# Side-chain edits in a minibinder against a Chitinivorax DUF3467 protein

The target is a DUF3467 domain-containing protein from Chitinivorax.

Target sequence: MEPKSKSNPAGTFETDRRERRYANHLQVGYNHAEFLLDFGQLYEDSTGPLIHTRLVTGPEQLKAMTQLMQRCVEEYEDKYGLIDSPLEH

Starting binder, 65 residues: GKIIESTRNVNGDLSDPERVKHLARLLIKYEGYTKEQIKAMSLEELKKVQNEKFGEFKWLTMTIQ

A model of the two together, with the target as the first chain:
């Protein structure tokens, strides 16, 4: 039997099941040794974003994550067309 | 969506236990601290050591609406 709530991918989590959270906001802080990633959701009529996920990682790990994300965006765009860029100036 | 640079968030983060654990590992491994020394520090002392050894955090923020 395989209850989905008991499944745990290769990582170690306190639970076997984690609900997905929507994020449209990211704060990145860094110094020489650490990167901090704060993901959140900005609601239309709130005074600011609600941070729901806070991560700490190192520079090597962050660089690898960035490369992976960039590769996924490139593959997405090759298959489905360009994503509109909100930062083009 | 704009990217906004800010240093204001550098002070707010060490109440998170996972953050403290990660910083402690770096201080022990690379800066010669012991677990006992770190456990004896207040959060304000730990912030000061963080900034001295690794620099103040630079923050960038982006939102897509």
């Amino acid at each position: 039997m395989e209850p989905k709530s008991k499944s745990n991918p290769a990582g170690t989590f306190e639970t076997d099941r984690r609900e997905r959270r929507y994020a449209n906001h990211l704060q990145v802080g860094y110094n020489h040794a650490e990167f901090l990633l704060d993901f959140g959701q900005l609601y239309e009529d709130s005074t600011g974003p609600l941070i729901h996920t806070r991560l700490v990682t190192g520079p090597e790990q962050l660089k690898a994550m960035t490369q992976l994300m960039q590769r996924c965006v490139e593959e997405y765009e090759d298959k489905y067309g360009l994503i509109d860029s909100p930062l083009e100036h | 969506g704009k990217i906004i640079e800010s240093t204001r968030n550098v002070n707010g983060d060490l109440s998170d236990p996972e953050r403290v654990k990660h910083l402690a590992r770096l201080l022990i491994k690379y800066e010669g601290y012991t677990k006992e020394q770190i456990k004896a520090m207040s959060l304000e002392e730990l912030k000061k050591v963080q900034n001295e050894k690794f620099g103040e955090f630079k923050w960038l923020t982006m939102t897509i609406q």

Nothing here is measured: the structures are computed, and every effect on binding reflects how a prediction model judges the interface.

## 1. D16L, E18A and R19H

All three edits fall in the binder's first helix. D16 and E18 have no lasting contact with the target, while R19 forms a salt bridge with target E34 and rests against target L36 and V56.

This candidate is predicted to bind worse than the start, which remains the incumbent. Its placement is too uncertain to read new contacts. Histidine is shorter than arginine and mostly uncharged, so a lost salt bridge is plausible, though the other edits may contribute.

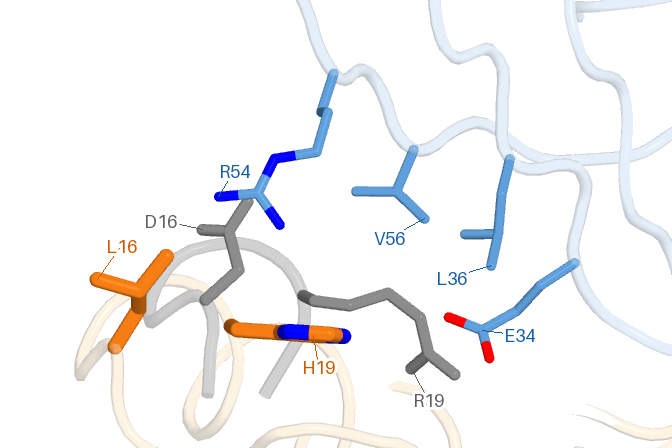
R19H and D16L laid onto the earlier pose, with old side chains in gray, new ones in orange and target E34, L36, R54 and V56 in blue. Throughout, dashed lines are the polar contacts of just the one model drawn; the discussion ignores those that don't recur across predictions.

## 2. E18D, R19Y and F57V

Binder E18 shortens, and tyrosine replaces the salt-bridging R19. F57, on the binder's second strand, lies across target G29, Y30, N31, E34 and L36.

The candidate ranks lower than the incumbent, and no reliable complex emerges. Tyrosine lacks arginine's charge and valine covers much less surface than phenylalanine, so either could be responsible.

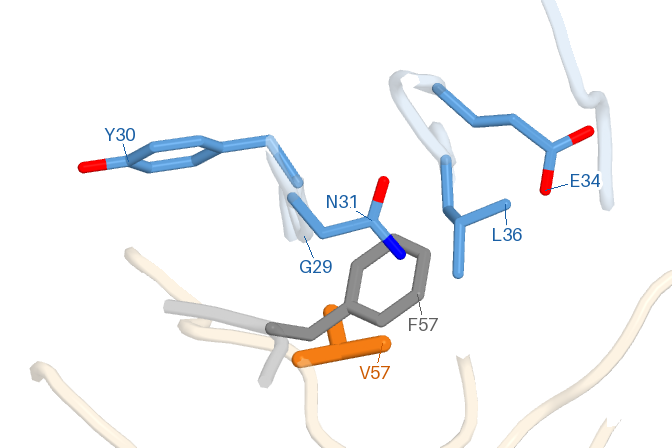
F57V with target G29, Y30, N31, E34 and L36.

## 3. K58N

K58, on the binder's second strand, pairs backbone to backbone with target Y30 and also leans against it.

The edit is predicted to be harmless, but brings no gain and is not kept. The modelled position is uncertain, so whether asparagine preserves the pairing is unknown. The lysine's charge appears dispensable.

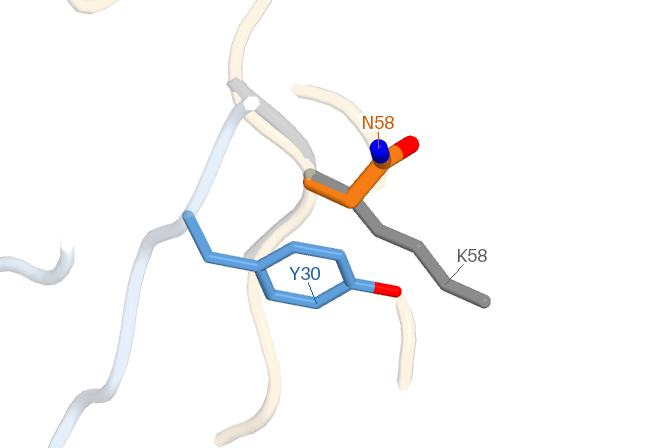
K58N beside target Y30.

## 4. I3M, E56A and F57N

I3, on the binder's first strand, touches target L87. On the second strand, E56 only grazes target Y30 and N31, while F57 covers the broad patch around them.

The result is a poorer predicted binder, and the edits are dropped. No new contacts can be trusted. Putting a small polar amide in place of the F57 ring seems the likeliest cost, although that edit is not isolated.

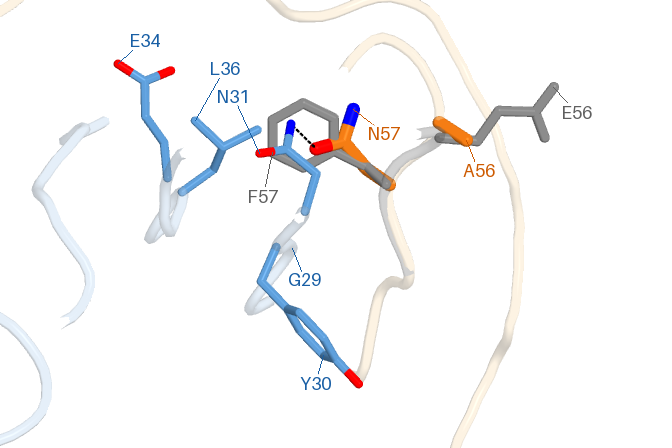
F57N and E56A with target G29, Y30, N31, E34 and L36.

## 5. E18L

This edit makes a position on the binder's first helix hydrophobic. The original glutamate has no consistent target partner.

The candidate ranks level with the incumbent, which stays. Its binding geometry is unresolved, but the outcome fits a position outside the interface.

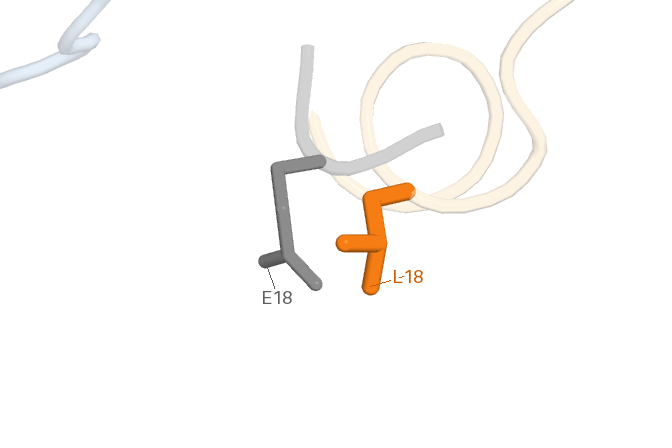
E18L laid onto the earlier pose, with no target residue near enough to draw.

## 6. T63F

T63, at the end of the binder's second strand, hydrogen-bonds to target H25 and sits against target L42.

The candidate is predicted to bind about as well as the incumbent and is not adopted. F63 finds no stable partner, and binder D13 loses its salt bridge to target R54, while binder M62 gains packing against target L26. The changes may offset each other, or the lost contacts may matter little.

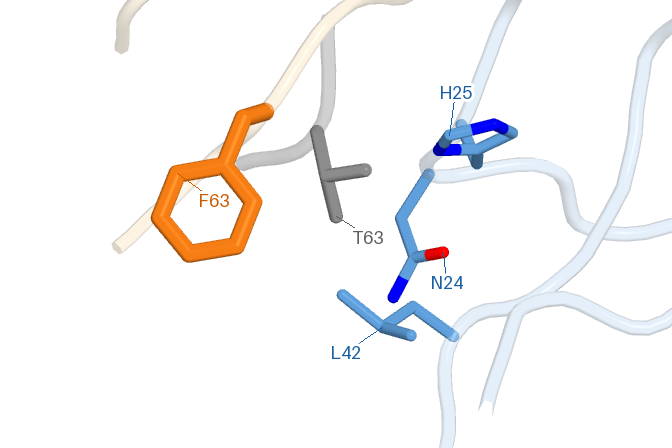
T63F with target N24, H25 and L42.

## 7. G55S and L60F

G55, in the loop before the binder's second strand, makes a backbone hydrogen bond to target N31. L60, within that strand, pairs with the backbone of target V28.

Together the edits are predicted to be helpful, and this candidate becomes the incumbent. F60 keeps the pairing and adds contact with target Y30, while S55 only brushes N31. Binder V10, L26 and Y30 gain contacts with target L36, A33 and H32, respectively, while binder D13 loses its salt bridge and R19 and H22 lose some packing. Aromatic contact from F60 is a reasonable explanation, but the serine may share the credit.

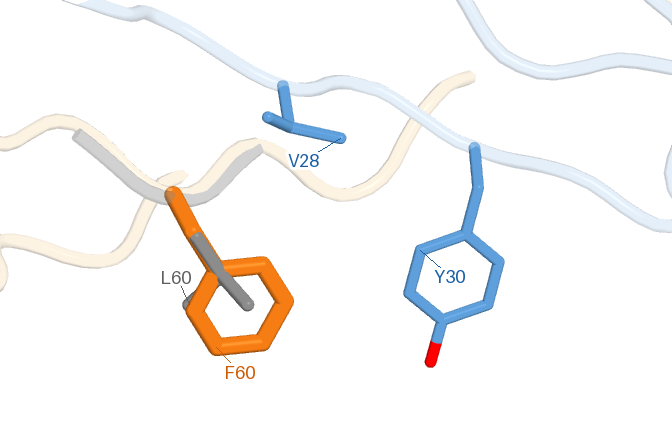
L60F with target V28 and Y30.

## 8. F57L

Leucine replaces binder F57, whose ring still spans target G29, Y30, N31, E34 and L36.

This single edit is predicted to be harmful, so F57 stays. L57 reaches only target Y30 and N31. Binder V10 also loses target L36, though binder R19 gains packing on target E34. Hydrophobicity alone seems insufficient here, probably because a broad, flat ring covers the patch more fully.

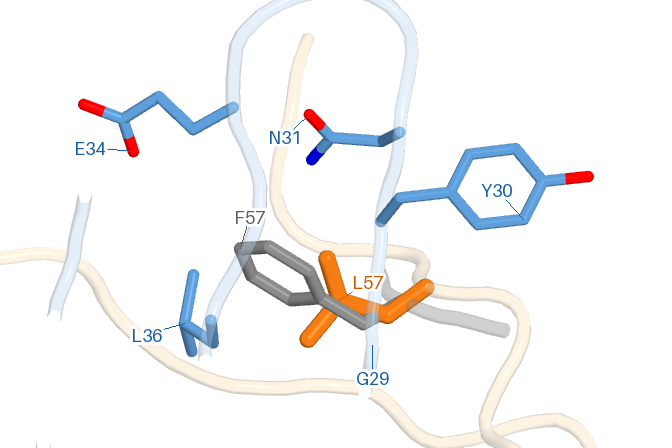
F57L with target G29, Y30, N31, E34 and L36.

## 9. F54Q, W59K and T61Q

Binder loop residue F54 touches target A33 and hydrogen-bonds through its backbone to target N31. On the binder's second strand, W59 spreads over target Q27, V28, G29, L36 and D38, and T61 meets target Q27.

The candidate ranks far lower and is discarded. It cannot be placed with any certainty. Trading two aromatics for flexible polar side chains probably removes much of the buried surface, though the individual costs cannot be separated.

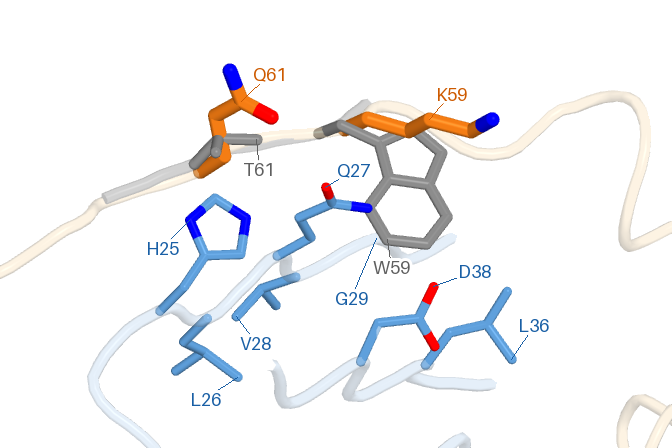
W59K and T61Q with target H25, L26, Q27, V28, G29, L36 and D38.

## 10. F54N

Here binder F54 changes alone, exchanging the ring against target A33 for a small amide.

The candidate is predicted to bind far worse, and the incumbent stands. There is no dependable structure to inspect. Since asparagine could in principle make the same backbone hydrogen bond, the loss points to the large nonpolar side chain.

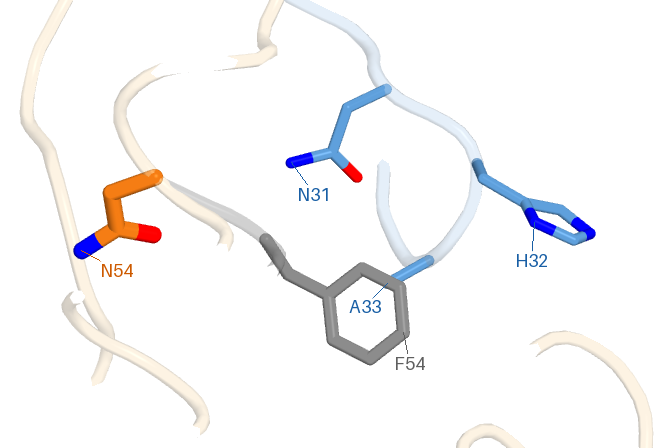
F54N laid onto the earlier pose, near target N31, H32 and A33.

## 11. E56W, F57D and I64L

In the incumbent, binder E56 makes a backbone hydrogen bond to target N31, and F57 occupies its usual patch. I64, in the binder's tail, pairs with the backbone of target N24 and touches target P86.

This is a far poorer predicted binder, and none of the edits survives. Its arrangement on the target is unclear. Aspartate at 57 would both remove the ring and bring a negative charge near target E34, making it the leading suspect.

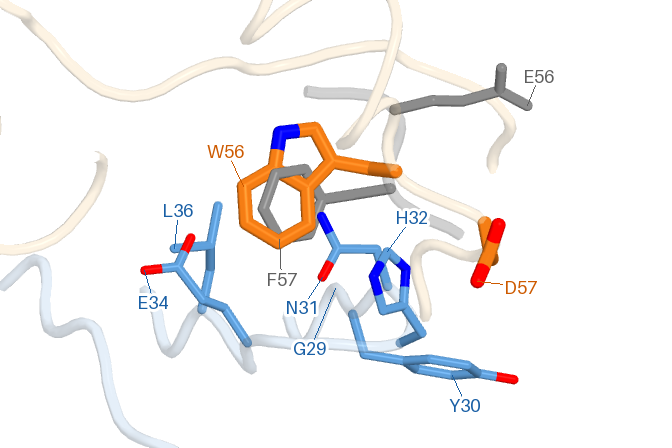
F57D and E56W with target G29, Y30, N31, H32, E34 and L36.

## 12. F54W

Tryptophan replaces binder F54, the loop residue lying against target A33.

The candidate ranks higher and takes over as incumbent. W54 retains the A33 contact and the backbone hydrogen bond to target N31, and now packs against N31 too. Binder L23 also comes into contact with target E34. Taken with F54N, this suggests the site rewards a large aromatic surface.

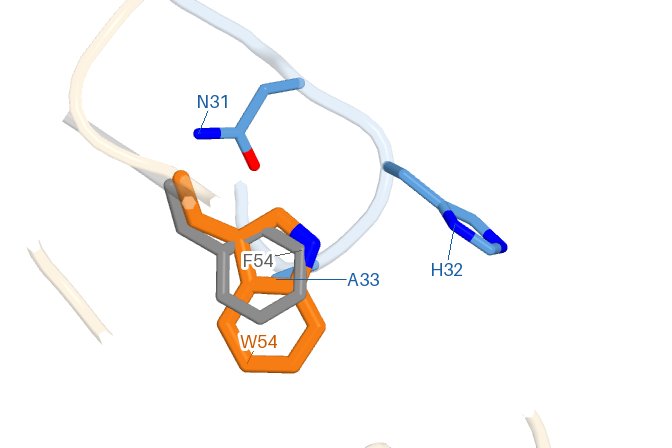
F54W with target N31, H32 and A33.

## 13. F60L

Binder position 60 returns to leucine. The phenylalanine pairs with the backbone of target V28 and rests on target Y30.

The reversal is predicted to be harmful and is not kept. L60 holds the backbone pairing but misses Y30, supporting the idea that the ring contact helps in this design.

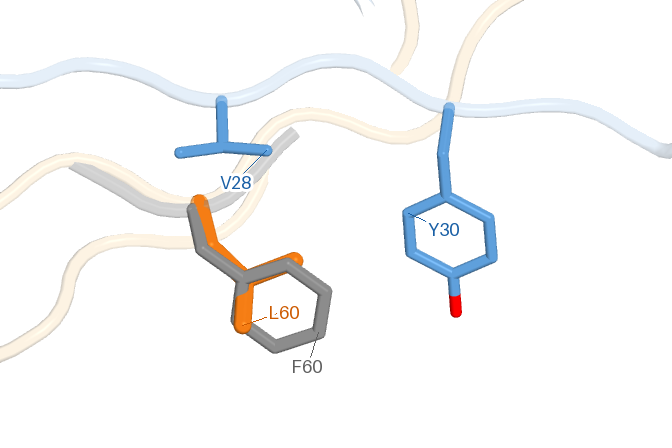
F60L with target V28 and Y30.

## 14. L26A, F60L and I64V

The same reversal now comes with two other edits. L26, on the binder's first helix, touches target A33, while binder F60 contacts target V28 and Y30, and binder I64 meets target N24 and P86.

The combination is predicted to bind better, and all three edits enter the incumbent. A26 hardly reaches A33, L60 again misses Y30, and V64 keeps the isoleucine's partners. These contacts do not explain the gain. Since F60L alone ranks lower, L26A, I64V or the combination presumably outweighs its cost.

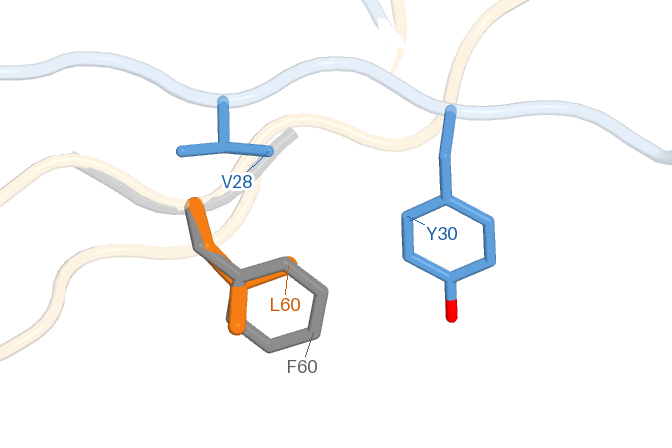
F60L in this three-edit candidate, with target V28 and Y30.

## 15. G12L

G12 sits in a binder loop and makes no persistent contact with the target.

With leucine there, the candidate ranks lower, so glycine stays. L12 reaches target L36, but binder L23 loses target E34. The loop may need glycine's backbone freedom, or the added bulk may shift the neighboring helix.

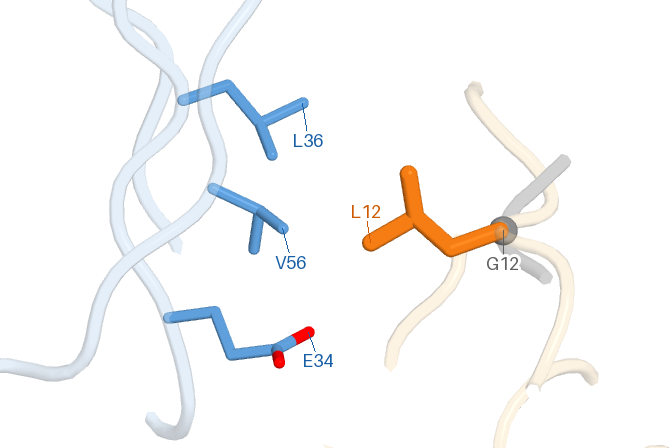
G12L with target E34, L36 and V56.

## 16. K58L

Leucine replaces binder K58, which meets target Y30 through both backbone pairing and packing.

The result is a poorer predicted binder and is set aside. L58 keeps both interactions, so the contacts offer no explanation. Charge loss alone is an unconvincing reason, given the neutral outcome of K58N in the starting design.

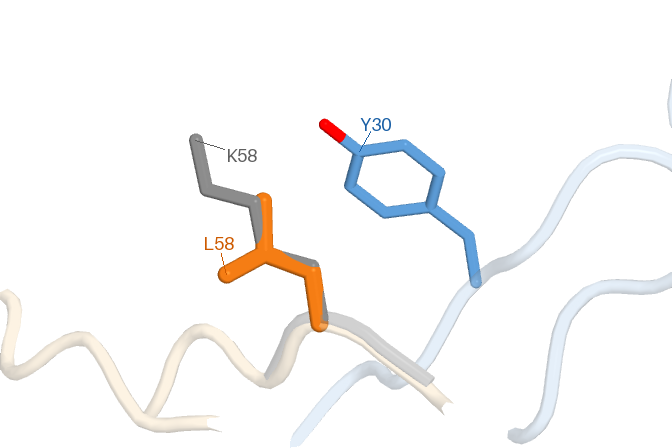
K58L beside target Y30.

## 17. H22F, K58L and T63R

H22, on the binder's first helix, hydrogen-bonds to the backbone of target A33. Binder K58 lies against target Y30, and binder T63 contacts target H25 and L42.

The set is predicted to be very harmful, leaving the incumbent in place. No trustworthy docking results. K58L already carries a cost, and phenylalanine cannot reproduce the histidine's hydrogen bond, which may add to it. An effect of R63 cannot be excluded.

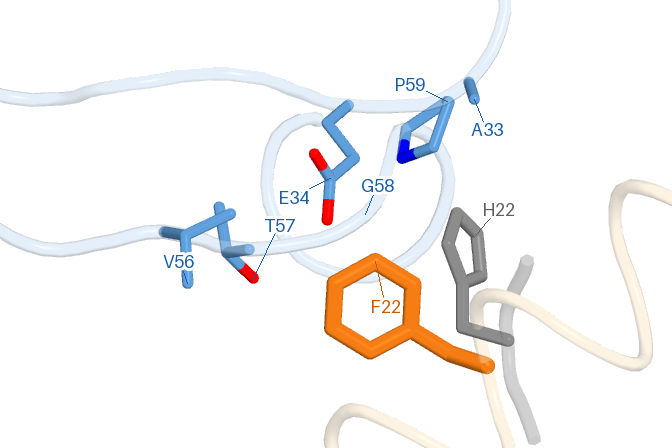
H22F with target A33, E34, V56, T57, G58 and P59.

## 18. E18Q, M41L and K58I

Binder E18, in the first helix, and M41, in a loop, have no regular target partners. K58 is the binder strand residue paired with target Y30.

This candidate is a better predicted binder and becomes the incumbent. Q18 and L41 stay out of the interface, and I58 keeps both interactions with Y30. Binder V64 gains contact with target L42, while binder M62 loses its pairing with target L26 and binder T63 lets go of target H25 and L42. Beta-branched isoleucine favors strands more than leucine does, which could explain their different outcomes, but the other two edits may also contribute.

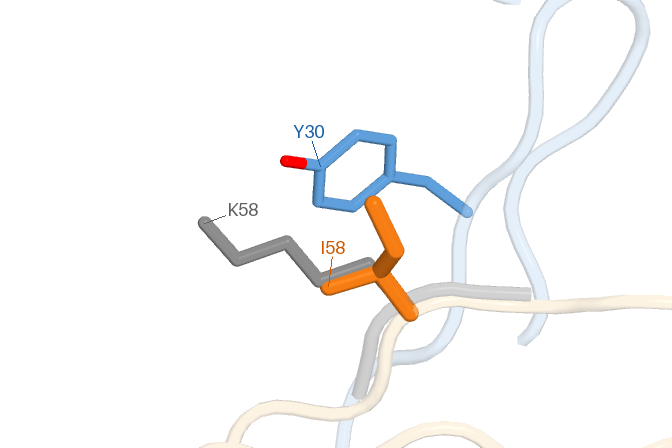
K58I beside target Y30.

## The best design and what this target wants

Best design: GKIIESTRNVNGDLSDPQRVKHLARALIKYEGYTKEQIKALSLEELKKVQNEKWSEFIWLTMTVQ

Candidate 18 ranks far higher than the start, and its interface is predicted with confidence. It carries E18Q, L26A, M41L, F54W, G55S, K58I and I64V.

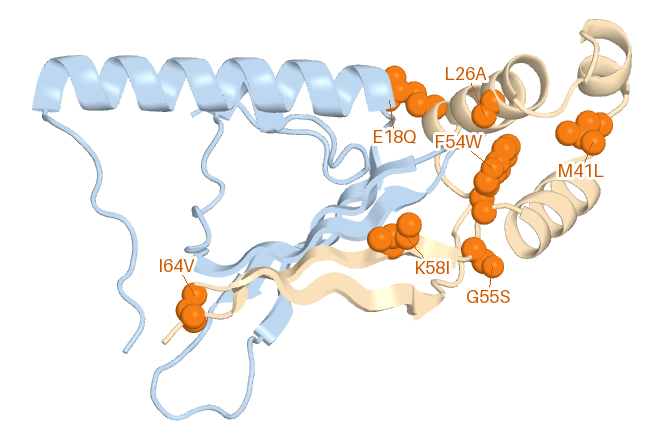
The final complex, with the target in pale blue, the binder in pale orange and side chains that differ from the start as orange spheres.

The predictions favor a binder strand whose positions 58 and 60 pair with the backbone of target Y30 and V28, backed by large aromatics. The clearest evidence is for binder W54 against target N31 and A33, and binder F57 across target G29 to N31, E34 and L36. Binder W59 covers the adjoining patch and looks important, though it is never edited alone. Isoleucine is compatible with binder position 58. At 60, phenylalanine beats leucine in a direct comparison, yet the best design does without it.

Beside the strand, the favored design keeps polar partners on its first helix: R19 forms a salt bridge with target E34, H22 hydrogen-bonds to the backbone of target A33, and K29 forms a salt bridge with target E60. Binder positions 18 and 63 appear more forgiving.

The predictions argue against a small polar residue at binder position 54, a nonaromatic one at 57, and leucine at 12 or 58. Replacing binder R19, H22 or W59 also looks risky, though that evidence comes only from combined edits.